# Shaping a nanobody against a ribbon-helix-helix protein

The target is a ribbon-helix-helix domain-containing protein from Planctomycetaceae, possibly just one domain of it. The site is a mostly helical surface with a short loop, mixing charged and hydrophobic side chains.

Target sequence: MPQNTLNQYRDDNTREIDLADGSKRSVRMTPLLWEKLEFLQIVEGVTTAELATYALEEMTLQDVTFDRAFRGVVAHLANRWT

Starting nanobody: QVQLQESGGGLVQTGGSLRLSCKASGRTSSIRSMAWSRQAPGKQREFVASIRWSNGKTYYSGSVKGRFTVSRDNAKETVYLQMNDLKPEDSAVYYCAADSSLGSATYRGWILYWGRGTQVTVSS

Residues are numbered sequentially along each chain, with no antibody scheme. All structures and binding outcomes here are computed, and none has been measured. Each mutant is made from, and compared with, the best version so far, called the working design.

## 1. Arg52→Leu

In the binder's CDR2 loop, Arg52 forms a salt bridge with target Glu50. Is leucine here deleterious to predicted binding? No, it is advantageous, and this becomes the working design.

Leu52 lies against target Glu44 and Gly45, while binder Arg32 and Ser33 gain hydrogen bonds to the nearby target backbone and binder Ser50 loses one. A nonpolar side chain may fit this stretch more snugly.

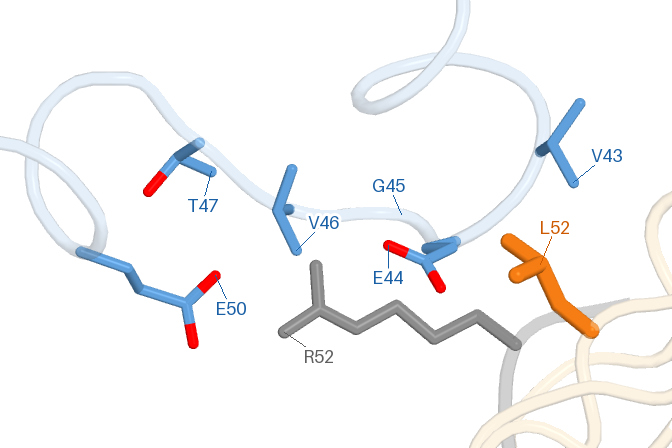
Arg52→Leu, with the old side chain gray, the new one orange, and target residues including Glu44, Gly45 and Glu50 blue. Throughout, dashed lines are the polar contacts of just the one model drawn; only those that persist from model to model count as bonds in the text.

## 2. Thr106→Ser

Thr106, in CDR3, only grazes target Tyr54. Would serine make a stronger or weaker binder? Neither: the prediction is comparable, and the working design stays. Serine's contact is just as faint, so the lost methyl group probably does little.

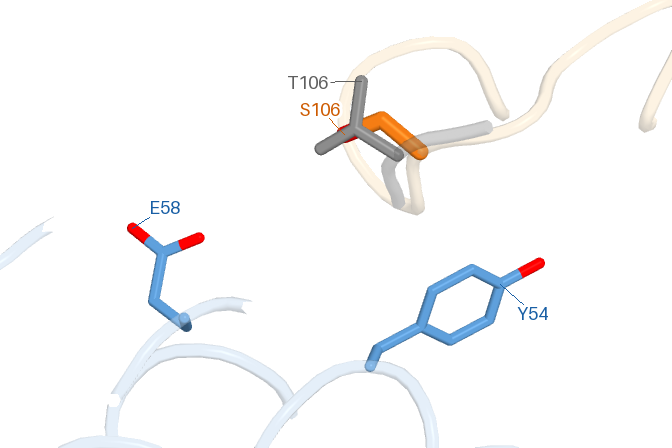
Thr106→Ser beside target Tyr54 and Glu58.

## 3. Thr106→Ser and Trp110→Arg

Further along CDR3 from the lightly engaged Thr106, Trp110 rests on target Val46, Tyr54 and Leu77 and hydrogen-bonds to that tyrosine. If we introduce Ser106 and Arg110 together, does predicted binding go down? No, it goes up, and both are carried forward.

Arg110 still lies against target Tyr54 and Leu77 and adds salt bridges to Glu44 and Glu50, which apparently outweigh having the target's positive Arg80 nearby. Since Ser106 alone is neutral, arginine is the likely source of the gain.

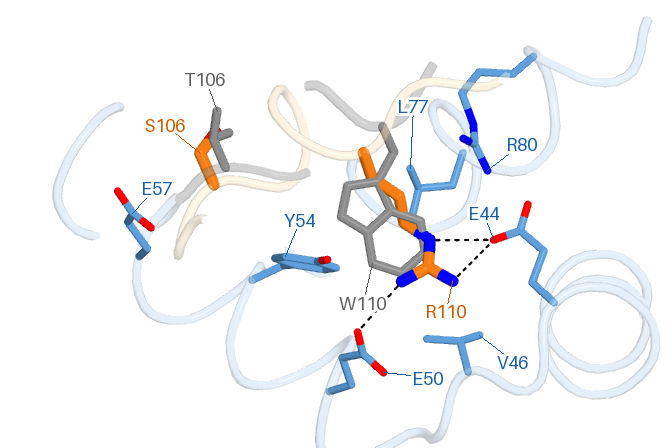
Trp110→Arg and Thr106→Ser, with target Glu44, Glu50, Tyr54, Leu77 and Arg80.

## 4. Ser106→Arg

Ser106 just brushes target Tyr54. Would arginine tighten or loosen the modelled grip? Likely neither, so it is not kept. Arg106 forms a salt bridge with target Glu57, but binder Arg108 trades its bridge to target Glu58 for contact with His76. The changes may cancel.

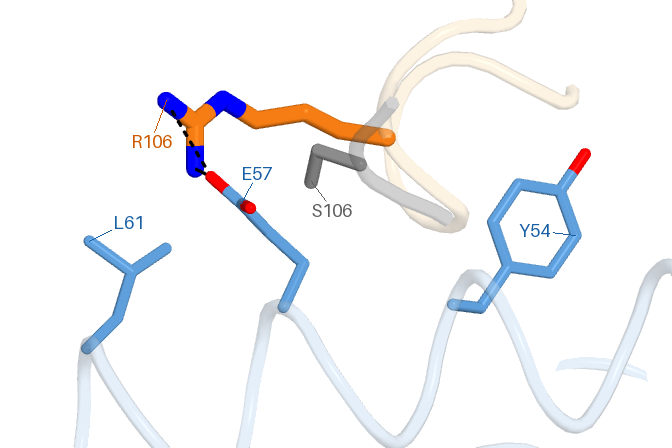
Ser106→Arg near target Tyr54, Glu57 and Leu61.

## 5. Tyr59→Leu and Tyr107→Ser

CDR2's Tyr59 touches target Ile42, and CDR3's Tyr107 sits among target Tyr54, Glu58, Val73 and His76. Is replacing them with leucine and serine deleterious? No, it is predicted to be neutral, and the tyrosines stay.

Leu59 still reaches target Ile42, Ser107 meets target Tyr54 and Leu77, and binder Arg110 gains hydrogen bonds, perhaps offsetting the lost rings.

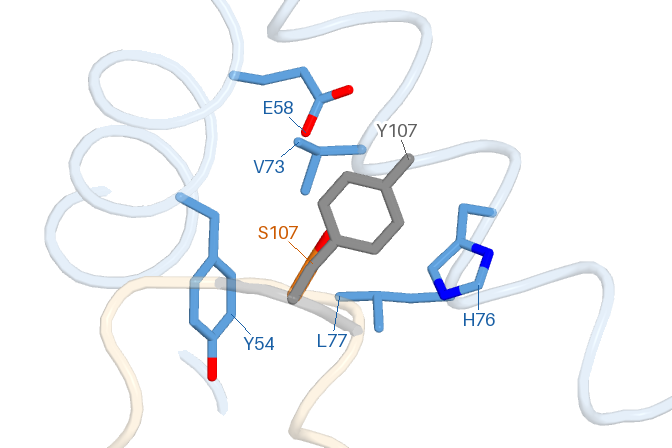
Tyr107→Ser among target Tyr54, Glu58, Val73, His76 and Leu77.

## 6. Ala35→Pro

Ala35, in CDR1, sits against target Trp81. Would proline give a stronger or weaker binder? Far weaker, by prediction, so alanine stays. Proline touches the same tryptophan, and the contacts don't explain the drop. Its constrained backbone and missing amide hydrogen may disturb the nanobody's strand.

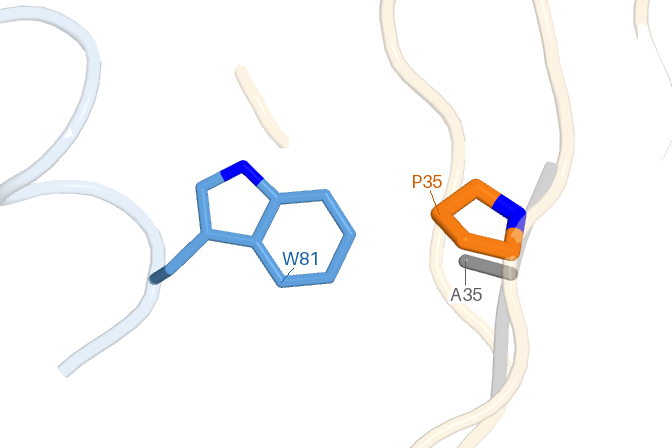
Ala35→Pro beside target Trp81.

## 7. Ser106→Leu

If we put leucine in place of Ser106, which skims target Tyr54, does predicted binding go down? No, it holds steady, and the working design is unchanged. Leu106 reaches target Glu57 and Leu61, contacts that may be too peripheral to matter.

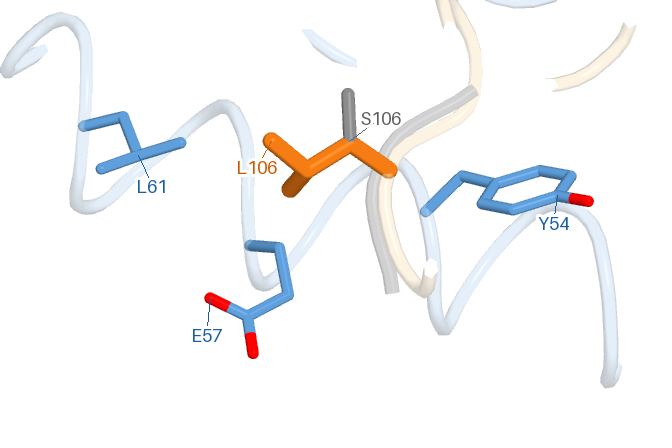
Ser106→Leu with target Tyr54, Glu57 and Leu61.

## 8. Ser106→Trp

Would swapping that same serine beside target Tyr54 for a bulky tryptophan tighten or loosen the grip? Neither is expected, and serine remains. Trp106 hydrogen-bonds to target Glu58, while binder Arg108 leaves that glutamate for target His76. This looks like another even trade.

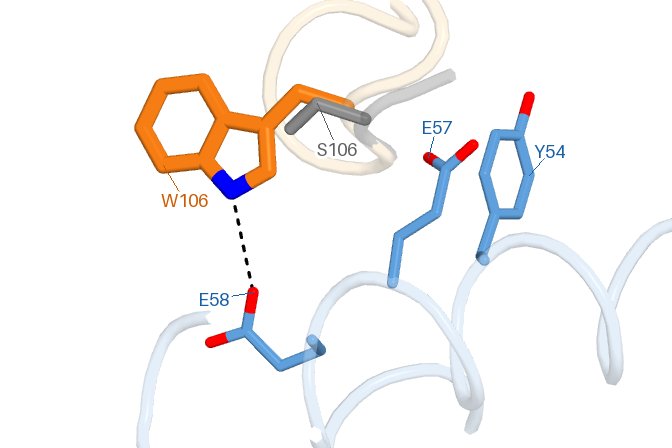
Ser106→Trp with target Tyr54, Glu57 and Glu58.

## 9. Ala105→Gly and Tyr107→Phe

In CDR3, Ala105 touches target Glu57, and Tyr107 nestles by target Tyr54, Glu58, Val73 and His76. Is trimming them to glycine and phenylalanine deleterious? No, the computed effect is neutral, and neither is kept.

Gly105 makes only glancing contact, while Phe107 retains the ring's partners and adds target Leu77. The tyrosine hydroxyl seems dispensable.

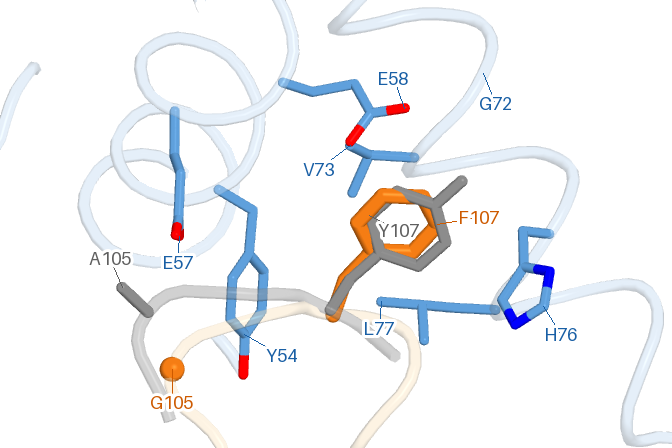
Tyr107→Phe and Ala105→Gly, with target Tyr54, Glu57, Glu58, Val73, His76 and Leu77.

## 10. Asp99→Ser and Leu112→Asn

CDR3's Asp99 forms a salt bridge with target Arg80 but presses against the like-charged Glu44. Binder Leu112 leans on target Arg80 and Trp81. Would serine and asparagine here make a stronger or weaker binder? Weaker, the prediction says, and the pair is dropped.

Both new residues hydrogen-bond to target Arg80 and touch Trp81, and Ser99 also bonds to target Glu44. Losing leucine's hydrophobic surface may cost more than these bonds repay, though neither substitution is tested alone.

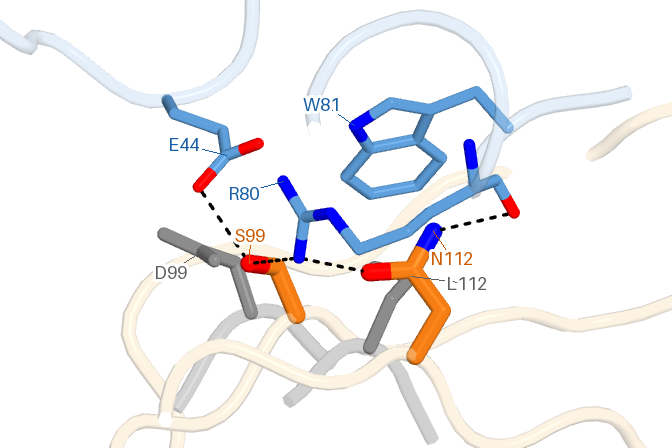
Asp99→Ser and Leu112→Asn around target Glu44, Arg80 and Trp81.

## 11. Asp99→Lys and Arg108→Glu

These CDR3 residues both form salt bridges, Asp99 with target Arg80 and Arg108 with target Glu58. If we reverse both charges, does predicted binding go down? Yes, it drops sharply, and the mutant is set aside.

Both bridges vanish, as does the one from binder Arg110 to target Glu50. Lys99 touches target Glu44 and Trp81, while Glu108 faces the negative target Glu58. Repulsion plausibly contributes, but the blame can't be assigned to either substitution.

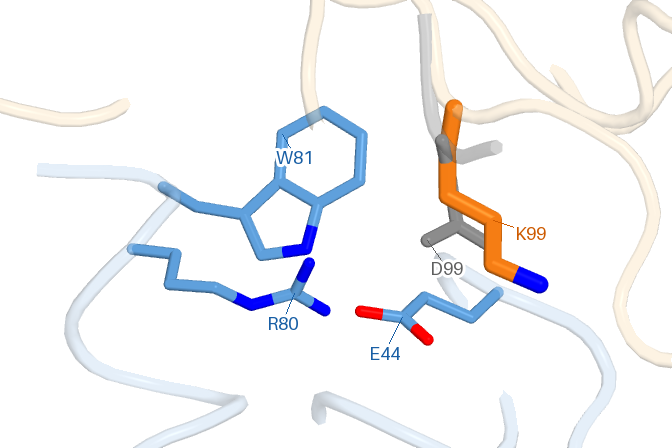
Asp99→Lys among target Glu44, Arg80 and Trp81.

## 12. Ala97→Val

Ala97, at the base of CDR3, contacts target Trp81. Would valine tighten or loosen the modelled grip? Likely neither, so alanine stays. Valine keeps the same contact, suggesting there is room for a little extra bulk but no reward for it.

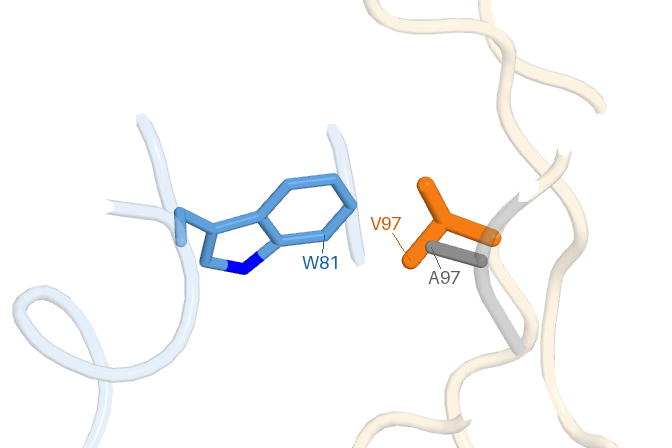
Ala97→Val beside target Trp81.

## 13. Ala97→Trp

Is replacing that alanine against target Trp81 with tryptophan deleterious? Yes, severely so in the prediction, and it is discarded. Trp97 touches target Trp81, but the binder's framework Trp114 no longer does. The large ring probably crowds an already filled space.

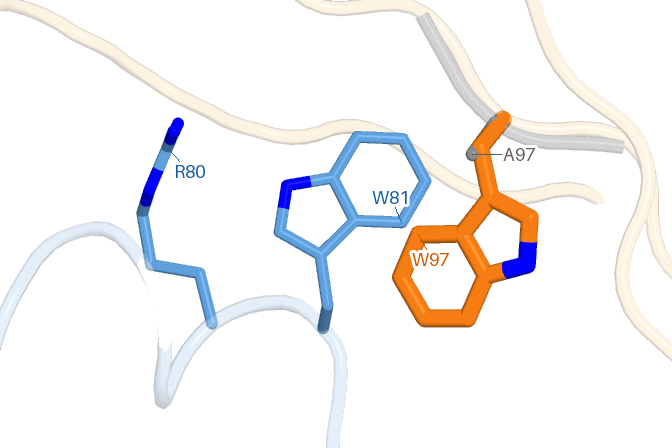
Ala97→Trp with target Arg80 and Trp81.

## 14. Ser50→Trp

Ser50, in CDR2, lightly touches target Ile42 and Val43. Would tryptophan make a stronger or weaker binder? It is predicted to be weaker, and serine stays.

Trp50 reaches target Val43 and Trp81, but other contacts shift. Binder Phe47, Leu52 and Arg32 lose their respective holds on target Val43, Glu44 and Glu50. The bulk seems to push the partners into a poorer fit, despite new contacts elsewhere.

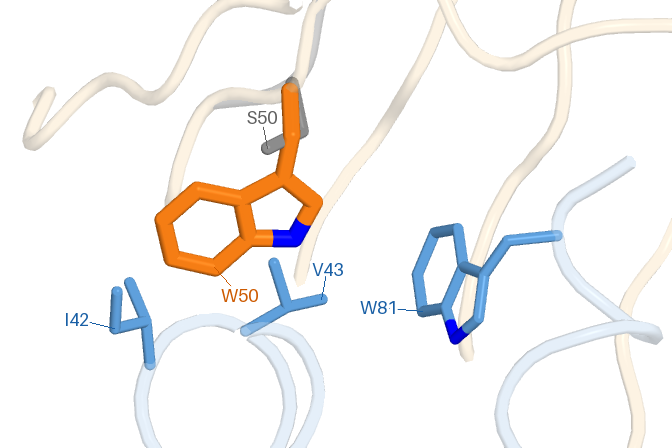
Ser50→Trp near target Ile42, Val43 and Trp81, with the old binder laid onto the new pose.

## 15. Leu52→Asp

Leu52 lies along target Glu44 and Gly45. If we introduce aspartate, does computed binding go down? Yes, it drops, so leucine remains. Asp52 finds no stable contact, plausibly because a short, negative side chain suits this acidic stretch poorly. Leucine thus outperforms a residue of either charge.

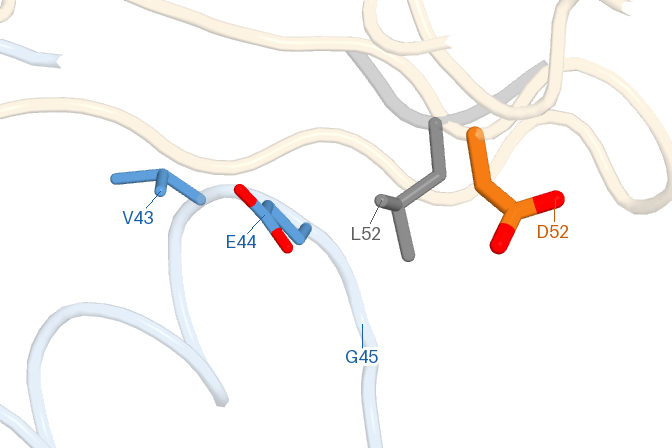
Leu52→Asp beside target Val43, Glu44 and Gly45.

## 16. Arg32→His and Ala105→Val

CDR1's Arg32 has a salt bridge with target Glu50, and Ala105 touches target Glu57. Would histidine and valine tighten or loosen the predicted grip? Likely neither, and the working design stands.

Val105 keeps alanine's contact, His32 has no steady partner, and binder Arg110 also loses its bridge to target Glu50. A new hydrogen bond from binder Ser50 to the target's Val43 backbone may compensate, or those bridges may be worth little.

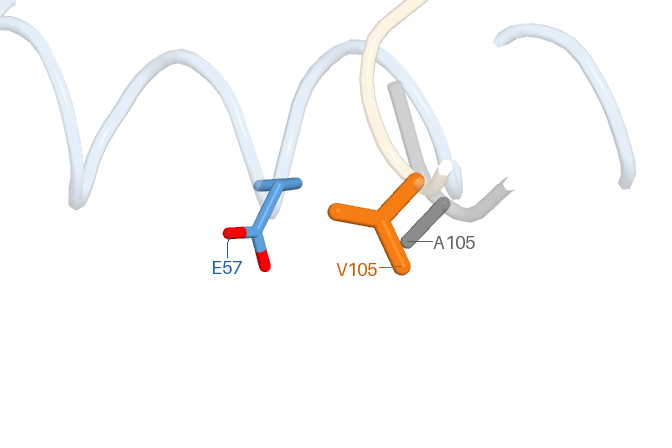
Ala105→Val beside target Glu57.

## 17. Asp99→Ala

Asp99 sits between attraction to target Arg80 and repulsion from target Glu44. Is alanine deleterious here? No, it is predicted to be advantageous, and it joins the working design.

Ala99 still touches target Glu44, and binder Arg110 gains a hydrogen bond to target Tyr54. Relieving the clash of negative charges apparently outweighs losing both aspartate's salt bridge and the one from binder Arg32 to target Glu50.

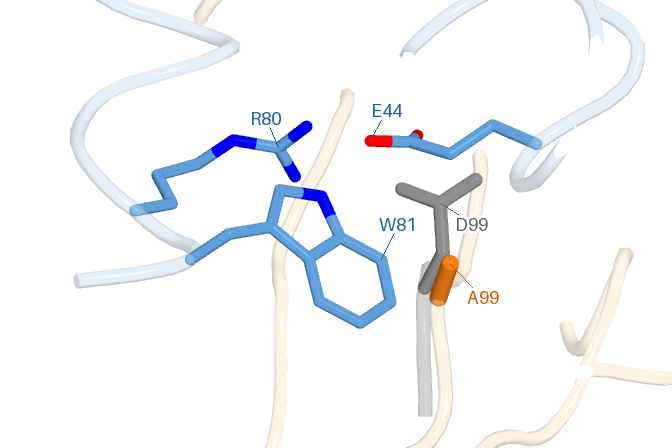
Asp99→Ala among target Glu44, Arg80 and Trp81.

## 18. Ser33→Arg

Ser33, in CDR1, hydrogen-bonds to the backbone of target Val43. Would arginine give a stronger or weaker binder? Much weaker, as modelled, so serine stays.

Arg33 lies against target Val43 and Glu44 and bonds to the latter's backbone, but binder Ser50, Leu52 and Ala99 all lose contacts there. The long side chain probably wedges its neighbors away, even though its charge suits the area.

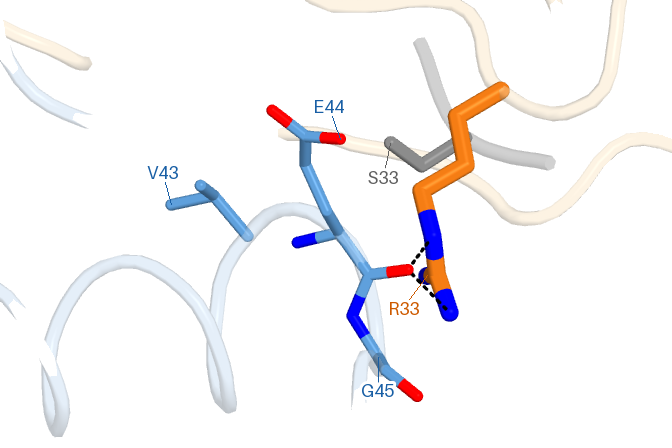
Ser33→Arg beside target Val43, Glu44 and Gly45.

## The final design

The best design is mutant 17, which carries Arg52→Leu, Asp99→Ala, Thr106→Ser and Trp110→Arg. It is predicted to bind far better than the starting nanobody, with a confidently modelled interface.

Final sequence: QVQLQESGGGLVQTGGSLRLSCKASGRTSSIRSMAWSRQAPGKQREFVASILWSNGKTYYSGSVKGRFTVSRDNAKETVYLQMNDLKPEDSAVYYCAAASSLGSASYRGRILYWGRGTQVTVSS

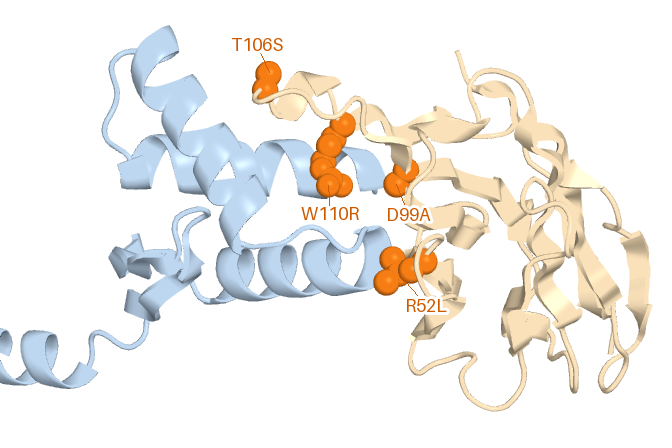
The final complex, with the target pale blue, the binder pale orange, and side chains that differ from the start as orange spheres.

## What this target wants

Around target Val43 and Glu44, the predictions favor a close fit from uncharged binder residues: serine at 33 for a backbone hydrogen bond, a small side chain at 50, leucine at 52 and alanine at 99. Positive charge pays at binder position 110, where arginine reaches target Glu44 and Glu50 while lying against Tyr54 and Leu77.

Target Trp81 appears to want a hydrophobic cradle, supplied by binder Ala35, Phe47, Ala97, Leu112 and Trp114. Binder Tyr107 and Arg108 cover the helical surface around target Glu58, though positions 105 to 107 tolerate every change tried without clear gain.

The predictions disfavor proline at binder position 35, bulky residues at 33, 50 and 97, and aspartate near target Glu44. They also argue against reversing the charges at 99 and 108 together, or pairing Ser99 with Asn112. A salt bridge is best judged along with the charges beside it and the contacts it displaces.